The target is the tail terminator protein.

Target sequence: MNKDIFVALCDRLEKEVPSLRWIDEDLGQLNVGNSTRPAVDFPCCLIDIEYSGCRDLTDPCQLVDLKVTLKLAFPYQGESYSKAPEKVREKALDRYAVVSEVHDCLQGWTADEMFSPLSRRSGRPSVMAGGIKTYTLVYNTTFEEYQ

Starting minibinder sequence: GAEEILKKVKKLTKRLEDVKKALNASDDANEQKDYFDEAIDLLQEIVRLLKQYEANGGDPKIFKKYADKAFQIFHETVKIYFRKRRENQKKARQ

Backbone model:
């Protein structure tokens, strides 16, 4: 795994989405039981980088396709229902704003041509045990890697 | 022999530089992709010839010099291509 790409993602998100209180590699920190709290601060962004395809150009050089998965997580307590008081609705809109900020700073970004422009391939909302709302965003990109 | 192989390497390295410049000057996405694909082909052929040069008794210092040059030009070409793709995406969003 090229650590420069991971560091670039962390630095970008820290600078452009200051409301994120925890940015880290996804090590399954959210996969805890109902009675256990994850060891992260919220809202958080957990990053997974997968080598989804590698093309040999020459012995020391590959073009590498990456699948970058961002899991954005927020605490919630039934805030998705539309009849909630205006205050609950405002908290829901705050979550959507953070998701939009993340997307806005990543879509098309190249980190000074370190990689091809990130392109979102999917976004999926979900609910996890312990009242955690998640948004999973998947981006594709390509970079050259030398050995 | 080794000298003839090196002549071919020099010629292809010049073409790779020209392809980089042409990609940089291009505003057409299809043309940019074609130049990038040509740059890949050129890099592969240059490396193949350099291996052949070494197998025919070529000087390892000359091998390294031209390999480093080809990889540097290619790396620059990749950065240009990524910038062009970003620019094309911005145009499409307008």
């Amino acid at each position: 795994m090229n650590k420069d790409i991971f560091v670039a993602l962390c630095d970008r998100l820290e600078k452009e989405v200051p409301s994120l209180r925890w940015i880290d590699e996804d090590l399954g920190q959210l996969n805890v039981g109902n009675s256990t709290r994850p060891a992260v601060d919220f809202p958080c962004c957990l990053i997974d980088i997968e080598y989804s395809g590698c093309r040999d150009l020459t012995d020391p050089c590959q073009l590498v396709d990456l699948k970058v998965t961002l899991k954005l997580a927020f605490p919630y307590q039934g805030e998705s229902y539309s009849k909630a008081p205006e205050k609950v609705r405002e908290k829901a809109l705050d979550r959507y704003a953070v998701v939009s900020e993340v997307h806005d700073c990543l879509q098309g970004w190249t980190a000074d041509e370190m990689f091809s422009p990130l392109s979102r391939r999917s976004g999926r909302p979900s609910v996890m045990a312990g009242g955690i709302k998640t948004y999973t965003l998947v981006y594709n990109t390509t970079f050259e890697e030398y050995q | 022999g080794a000298e003839e192989i090196l002549k071919k390497v020099k010629k292809l390295t010049k073409r790779l530089e020209d392809v980089k410049k042409a990609l940089n000057a291009s505003d057409d996405a299809n043309e940019q992709k074609d130049y990038f694909d040509e740059a890949i082909d050129l890099l592969q052929e240059i490396v193949r010839l350099l291996k052949q040069y070494e197998a025919n008794g070529g000087d390892p210092k000359i091998f390294k010099k031209y390999a480093d040059k080809a990889f540097q030009i290619f790396h620059e070409t990749v950065k240009i291509y990524f910038r062009k793709r970003r620019e094309n995406q911005k145009k499409a969003r307008q």

Every structure and effect described here was computed, not measured.

The first step changed binder Lys51 to His and Val78 to Asn. Lys51 had formed a salt bridge with target Asp59, and Val78 had rested against target Glu144. With both changes, the binder was predicted to bind far less readily, and no reliable complex emerged. Losing the charge pair or putting polar asparagine into the helix may have been responsible.

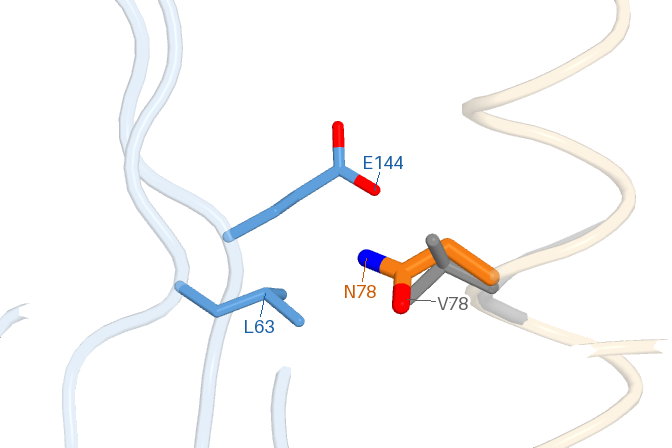
Val78 to Asn, overlaid on the earlier pose, with the old side chain gray, the new one orange and target Leu63 and Glu144 blue. Dashes in these pictures mark polar contacts in a single prediction; some don't hold up in repeat predictions, and the text doesn't count them.

The second step changed binder Phe71 to Pro and Arg93 to Lys. Phe71 had touched target Pro60 and Tyr146, while Arg93 had grazed Gln107. Together, the changes greatly impaired predicted binding. The binder could not be placed with confidence, so no contacts explained why.

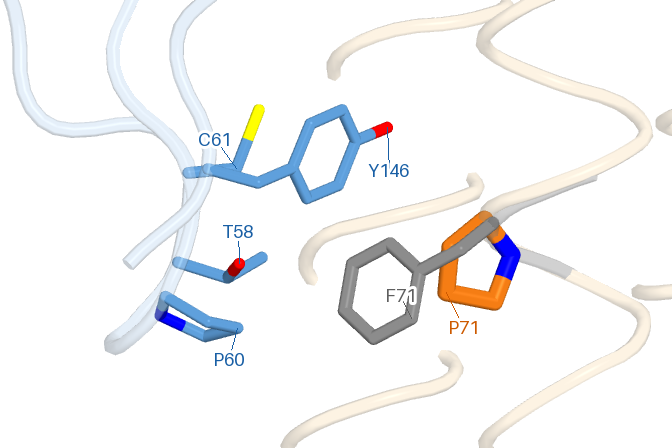
Phe71 to Pro, overlaid on the earlier pose beside target Pro60 and Tyr146.

Next came binder Phe36 to Ala and Ile40 to Arg, at positions that had covered target Leu63 and Leu57 respectively. This sequence was predicted to bind far more loosely, without a dependable pose. Those leucines probably needed more nonpolar cover than a methyl group and a charged side chain supplied.

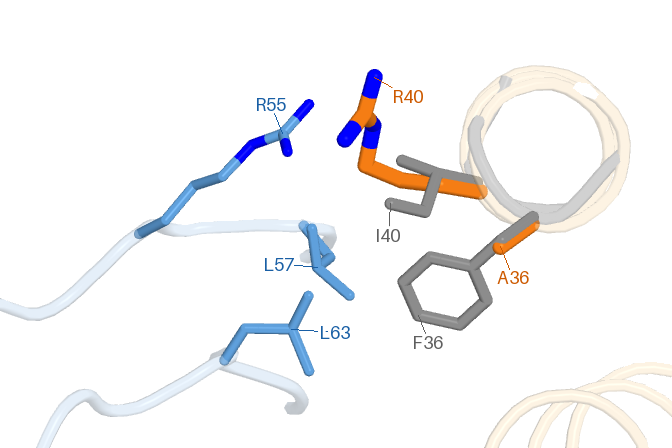
Phe36 to Ala and Ile40 to Arg, overlaid on the earlier pose near target Arg55, Leu57 and Leu63.

Binder Phe71 to Pro was then paired with Arg85 to Glu. The ring had met target Pro60 and Tyr146, and the arginine target Pro117. The pair was predicted to be roughly neutral. Pro71 only brushed target Thr58, while Glu85 still reached Pro117. Proline often disrupts helices, but it alone seemed unable to explain the second step.

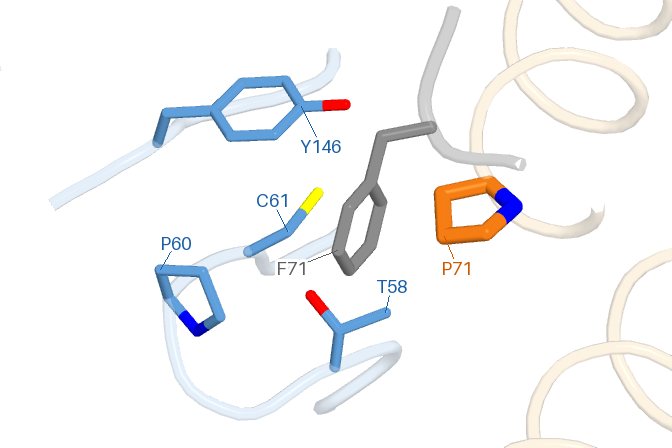
Phe71 to Pro near target Thr58, Pro60 and Tyr146.

The fifth step changed binder Val47 to Trp, where valine had touched target Thr58. The binder was now expected to bind more readily, and it became the working design. Trp47 spread across target Thr58, Asp59 and Pro60, suggesting that its broad ring covered a loop beyond valine's reach.

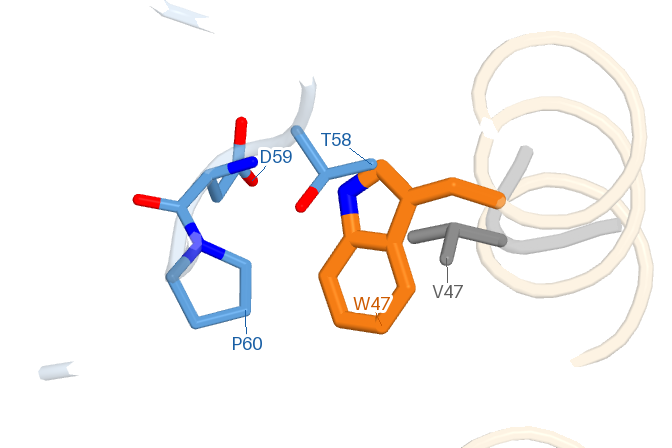
Val47 to Trp beside target Thr58, Asp59 and Pro60.

Binder Val78 to Asn was next combined with Arg86 to Asp. Val78 had contacted target Glu144; Arg86 had touched target Thr110 and hydrogen-bonded to the Gly108 backbone. These changes sharply impaired modelled binding. Asn78 hydrogen-bonded to Glu144, and Asp86 lay against target Pro117. The new bond may not have repaid the cost of shedding water, or aspartate may have suited this acidic region poorly.

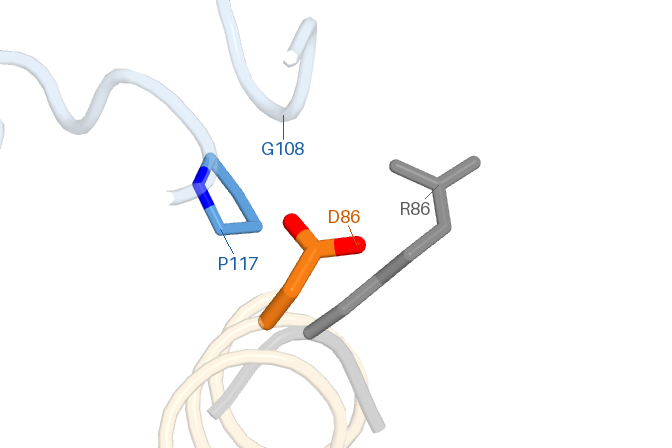
Arg86 to Asp near target Gly108 and Pro117, with the old binder overlaid on the new pose.

The seventh step changed binder Trp47 to Tyr and Phe82 to Leu. Trp47 had spanned target Thr58 through Pro60, and Phe82 had nestled among target Glu113, Phe115, Ser116 and Phe143. Predicted binding was far looser, with no trustworthy pose. Shrinking both side chains plausibly weakened two patches at once.

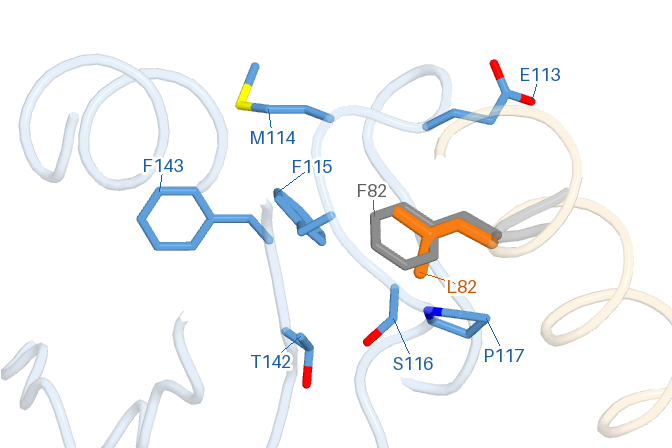
Phe82 to Leu, overlaid on the earlier pose near target Glu113, Phe115, Ser116 and Phe143.

Binder Gln44 to Glu and Arg85 to Tyr followed. Gln44 had touched target Leu57 and hydrogen-bonded to its backbone, while Arg85 had met target Pro117. The pair was predicted to be highly detrimental, leaving the binder's placement uncertain. Glutamate lacks glutamine's hydrogen bond donor and might have repelled target Asp56, though tyrosine could also have contributed.

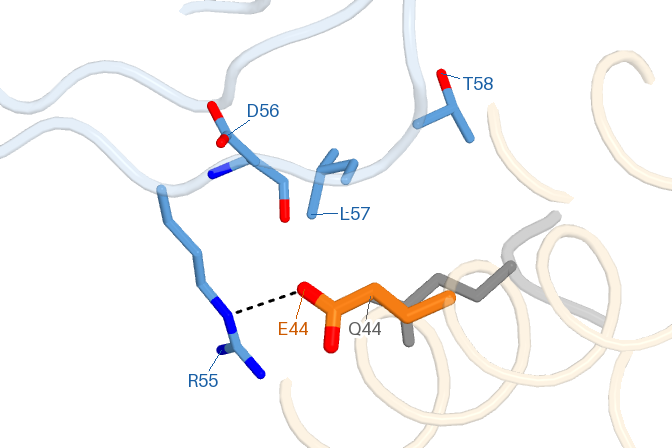
Gln44 to Glu beside target Arg55, Asp56, Leu57 and Thr58.

The ninth step changed binder Arg85 to Gln and Arg86 to Ala. The former had contacted target Pro117, the latter target Gly108 and Thr110. The binder was predicted to bind more readily, and both changes joined the working design. Gln85 and Ala86 each rested on Pro117. Smaller, uncharged side chains perhaps suited its nonpolar ring, although neither change was tested alone.

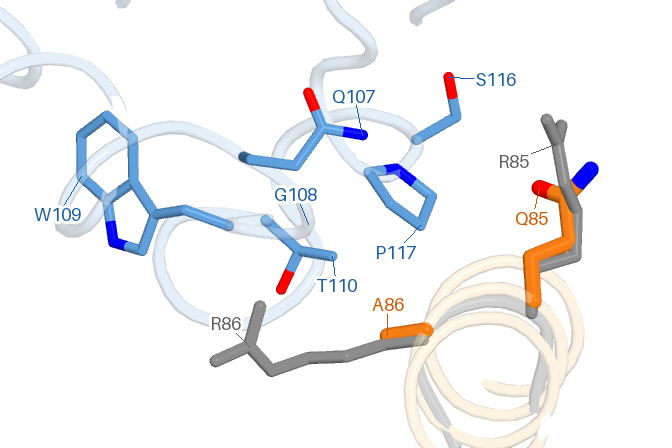
Arg85 to Gln and Arg86 to Ala near target Gly108, Thr110 and Pro117.

Binder Phe74 to Pro replaced a ring lying against target Leu57 and Glu144. This change severely impaired predicted binding. Pro74 scarcely reached Glu144 and no longer covered Leu57. Lost packing, a distorted helix or both were likely causes.

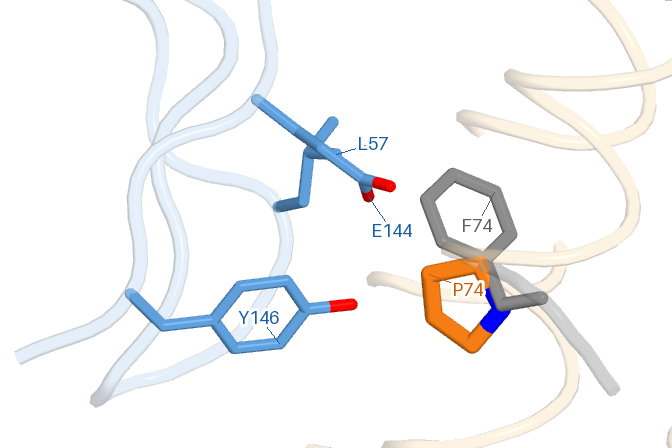
Phe74 to Pro near target Leu57, Glu144 and Tyr146.

The next step changed binder Gln44 to Met and Phe82 to Arg. Gln44 had bonded to the target's Leu57 backbone, and Phe82 had contacted target Glu113 through Ser116 and Phe143. The modelled sequence bound much more loosely. Met44 touched Leu57 without the hydrogen bond. Arg82 bonded to the target backbone at Glu113 and Met114 and formed a salt bridge with Glu144, but missed Phe143. The new polar contacts apparently could not replace what was lost.

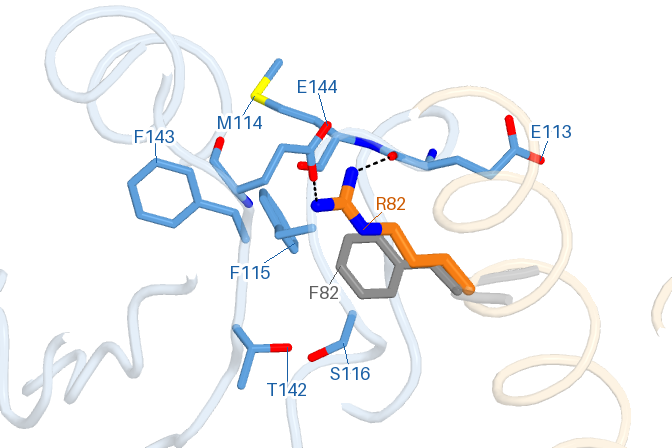
Phe82 to Arg near target Glu113, Met114, Phe143 and Glu144.

Binder Phe82 to Ala, made alone, removed the ring from that same target patch. It was predicted to be detrimental. Ala82 touched only target Glu113, and binder Arg83 gained a salt bridge to that residue. The ring's broad coverage therefore seemed to matter.

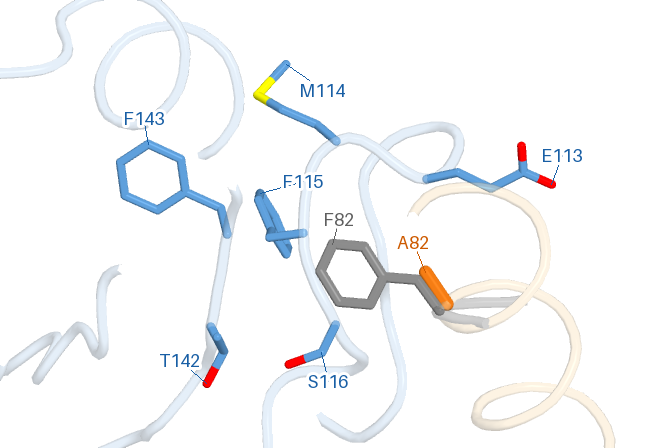
Phe82 to Ala near target Glu113, Phe115 and Phe143.

Binder Phe71 to Met came with Ala86 to Phe. Phe71 had touched target Thr58, Pro60 and Tyr146, and Ala86 target Pro117. The binder was now expected to bind far less readily. Met71 kept only Tyr146, while Phe86 skimmed target Gly108 and Pro117. Since the fourth step had tolerated losing Phe71, bulk at position 86 was a plausible but unproven cause.

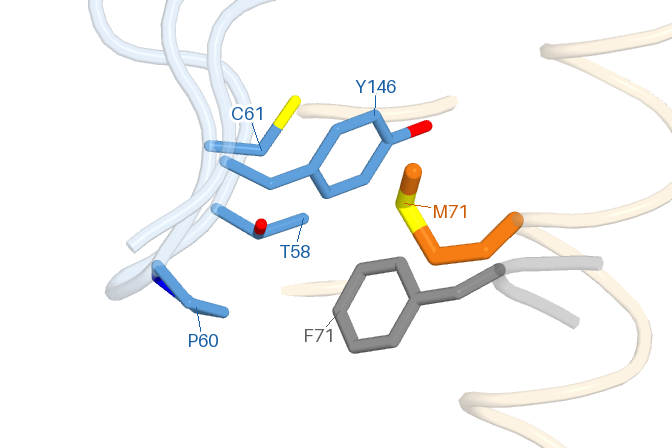
Phe71 to Met near target Thr58, Pro60 and Tyr146.

Binder Phe82 to Trp enlarged the ring that met target Glu113 through Ser116 and Phe143. It had little effect on predicted binding. Trp82 lost target Met114 and Phe143 but gained Thr142, suggesting that another large aromatic could provide comparable cover.

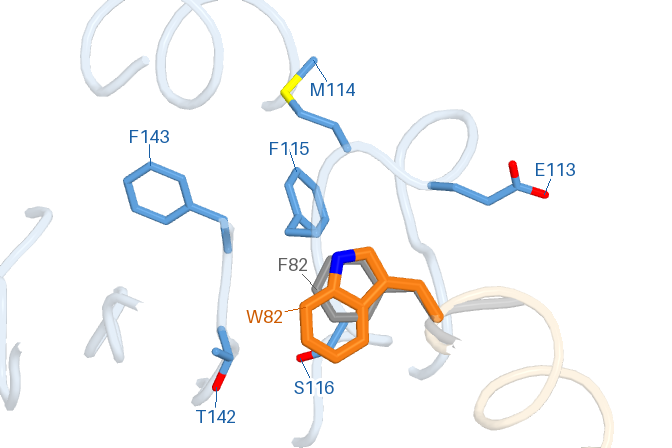
Phe82 to Trp near target Met114, Thr142 and Phe143.

The fifteenth step changed binder Phe71 to Pro and Val78 to Leu. Phe71 had contacted target Thr58, Pro60 and Tyr146, and Val78 target Glu144. This sequence was predicted to bind more tightly and became the working design. Pro71 hardly reached Thr58, and Leu78 lay against Glu144. Elsewhere, binder Ile40 met target Leu63, and binder Gln44 shifted its hydrogen bond to the target's Asp56 backbone. Leucine's longer reach and preference for helices may have helped, but its effect was not isolated.

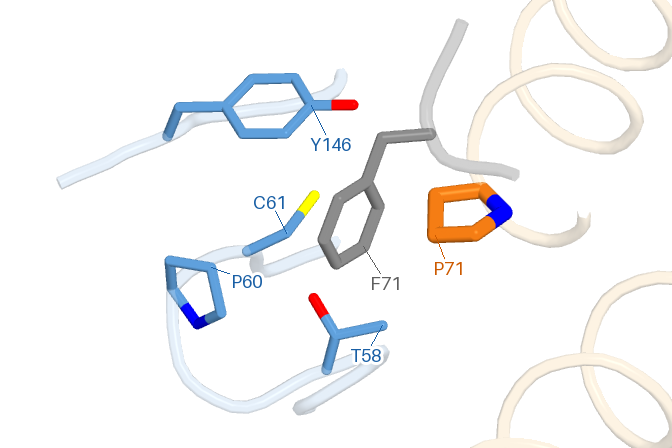
Phe71 to Pro beside target Thr58, Pro60, Cys61 and Tyr146.

Binder Pro71 to His then replaced the residue grazing target Thr58. The change was predicted to be about neutral, and proline stayed. His71 hydrogen-bonded to Thr58 and touched target Pro60 and Tyr146, so extra contacts here seemed to be worth little.

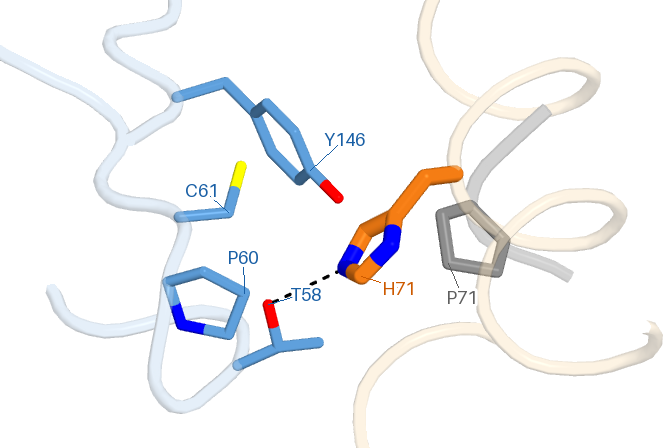
Pro71 to His near target Thr58, Pro60 and Tyr146.

Binder Trp47 to His was paired with Arg93 to Tyr. Trp47 had covered target Thr58 and Asp59, hydrogen-bonding to the latter, and Arg93 had brushed target Gln107. The binder was predicted to bind less readily. His47 kept those contacts and added a bond to the Asp59 backbone, while Tyr93 made no lasting contact. Ring size perhaps counted for more than another hydrogen bond.

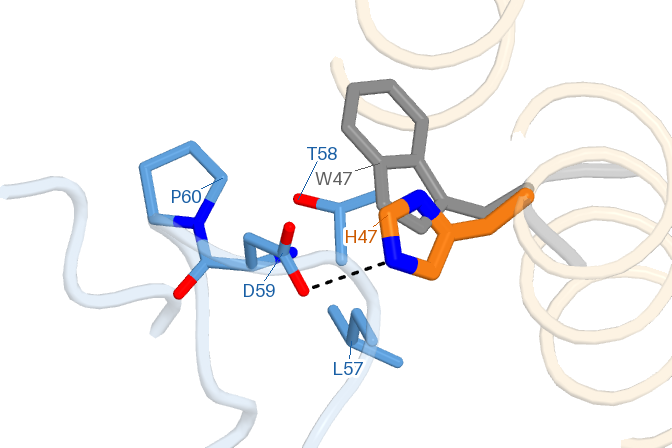
Trp47 to His beside target Thr58, Asp59 and Pro60.

The eighteenth step changed binder Phe36 to Trp and Trp47 to Phe. Phe36 had touched target Leu63, and Trp47 target Thr58 and Asp59. The changes impaired computed binding. Trp36 still met Leu63, but Phe47 retained only Thr58. Its smaller ring, lacking a hydrogen bond donor, offered a likely reason, though Trp36 could have contributed.

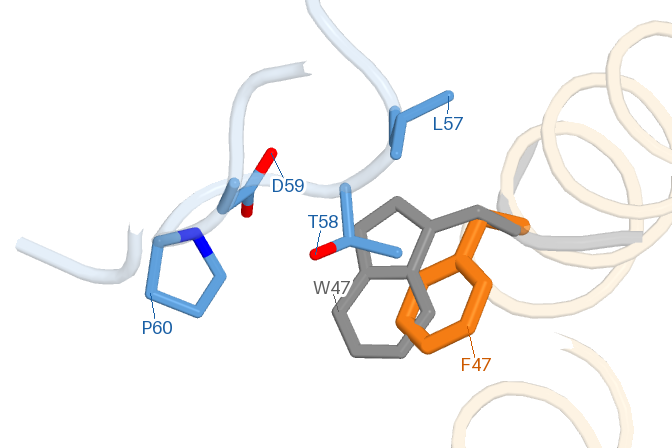
Trp47 to Phe beside target Leu57, Thr58 and Asp59.

The best design overall came from the fifteenth step. It carried Val47 to Trp, Phe71 to Pro, Val78 to Leu, Arg85 to Gln and Arg86 to Ala, and its predicted binding was far better than that of the start.

Final sequence: GAEEILKKVKKLTKRLEDVKKALNASDDANEQKDYFDEAIDLLQEIWRLLKQYEANGGDPKIFKKYADKAPQIFHETLKIYFRKQAENQKKARQ

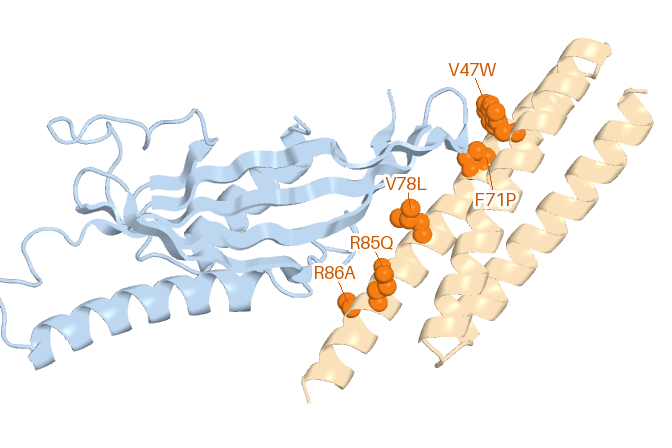
The whole final complex, with the target pale blue, the binder pale orange and side chains that differ from the start as orange spheres.

Against this target, the predictions favored two aromatic anchors on the binder: tryptophan at 47 against target Thr58 and Asp59, and phenylalanine or tryptophan at 82 against the target loop from Glu113 to Ser116. The best design also kept nonpolar binder residues at 36, 40, 43 and 74 over target Leu57 and Leu63, with binder Gln44 bonded to the target backbone and binder Lys51 paired with target Asp59.

On the evidence of paired changes, the predictions favored leucine at binder position 78 against target Glu144, and glutamine and alanine at 85 and 86 beside target Pro117. Binder position 71 appeared to need little contact. They argued directly against proline at 74 and alanine at 82 and, less certainly, against smaller rings at 47, asparagine at 78, leucine or arginine at 82, and aspartate or phenylalanine at 86.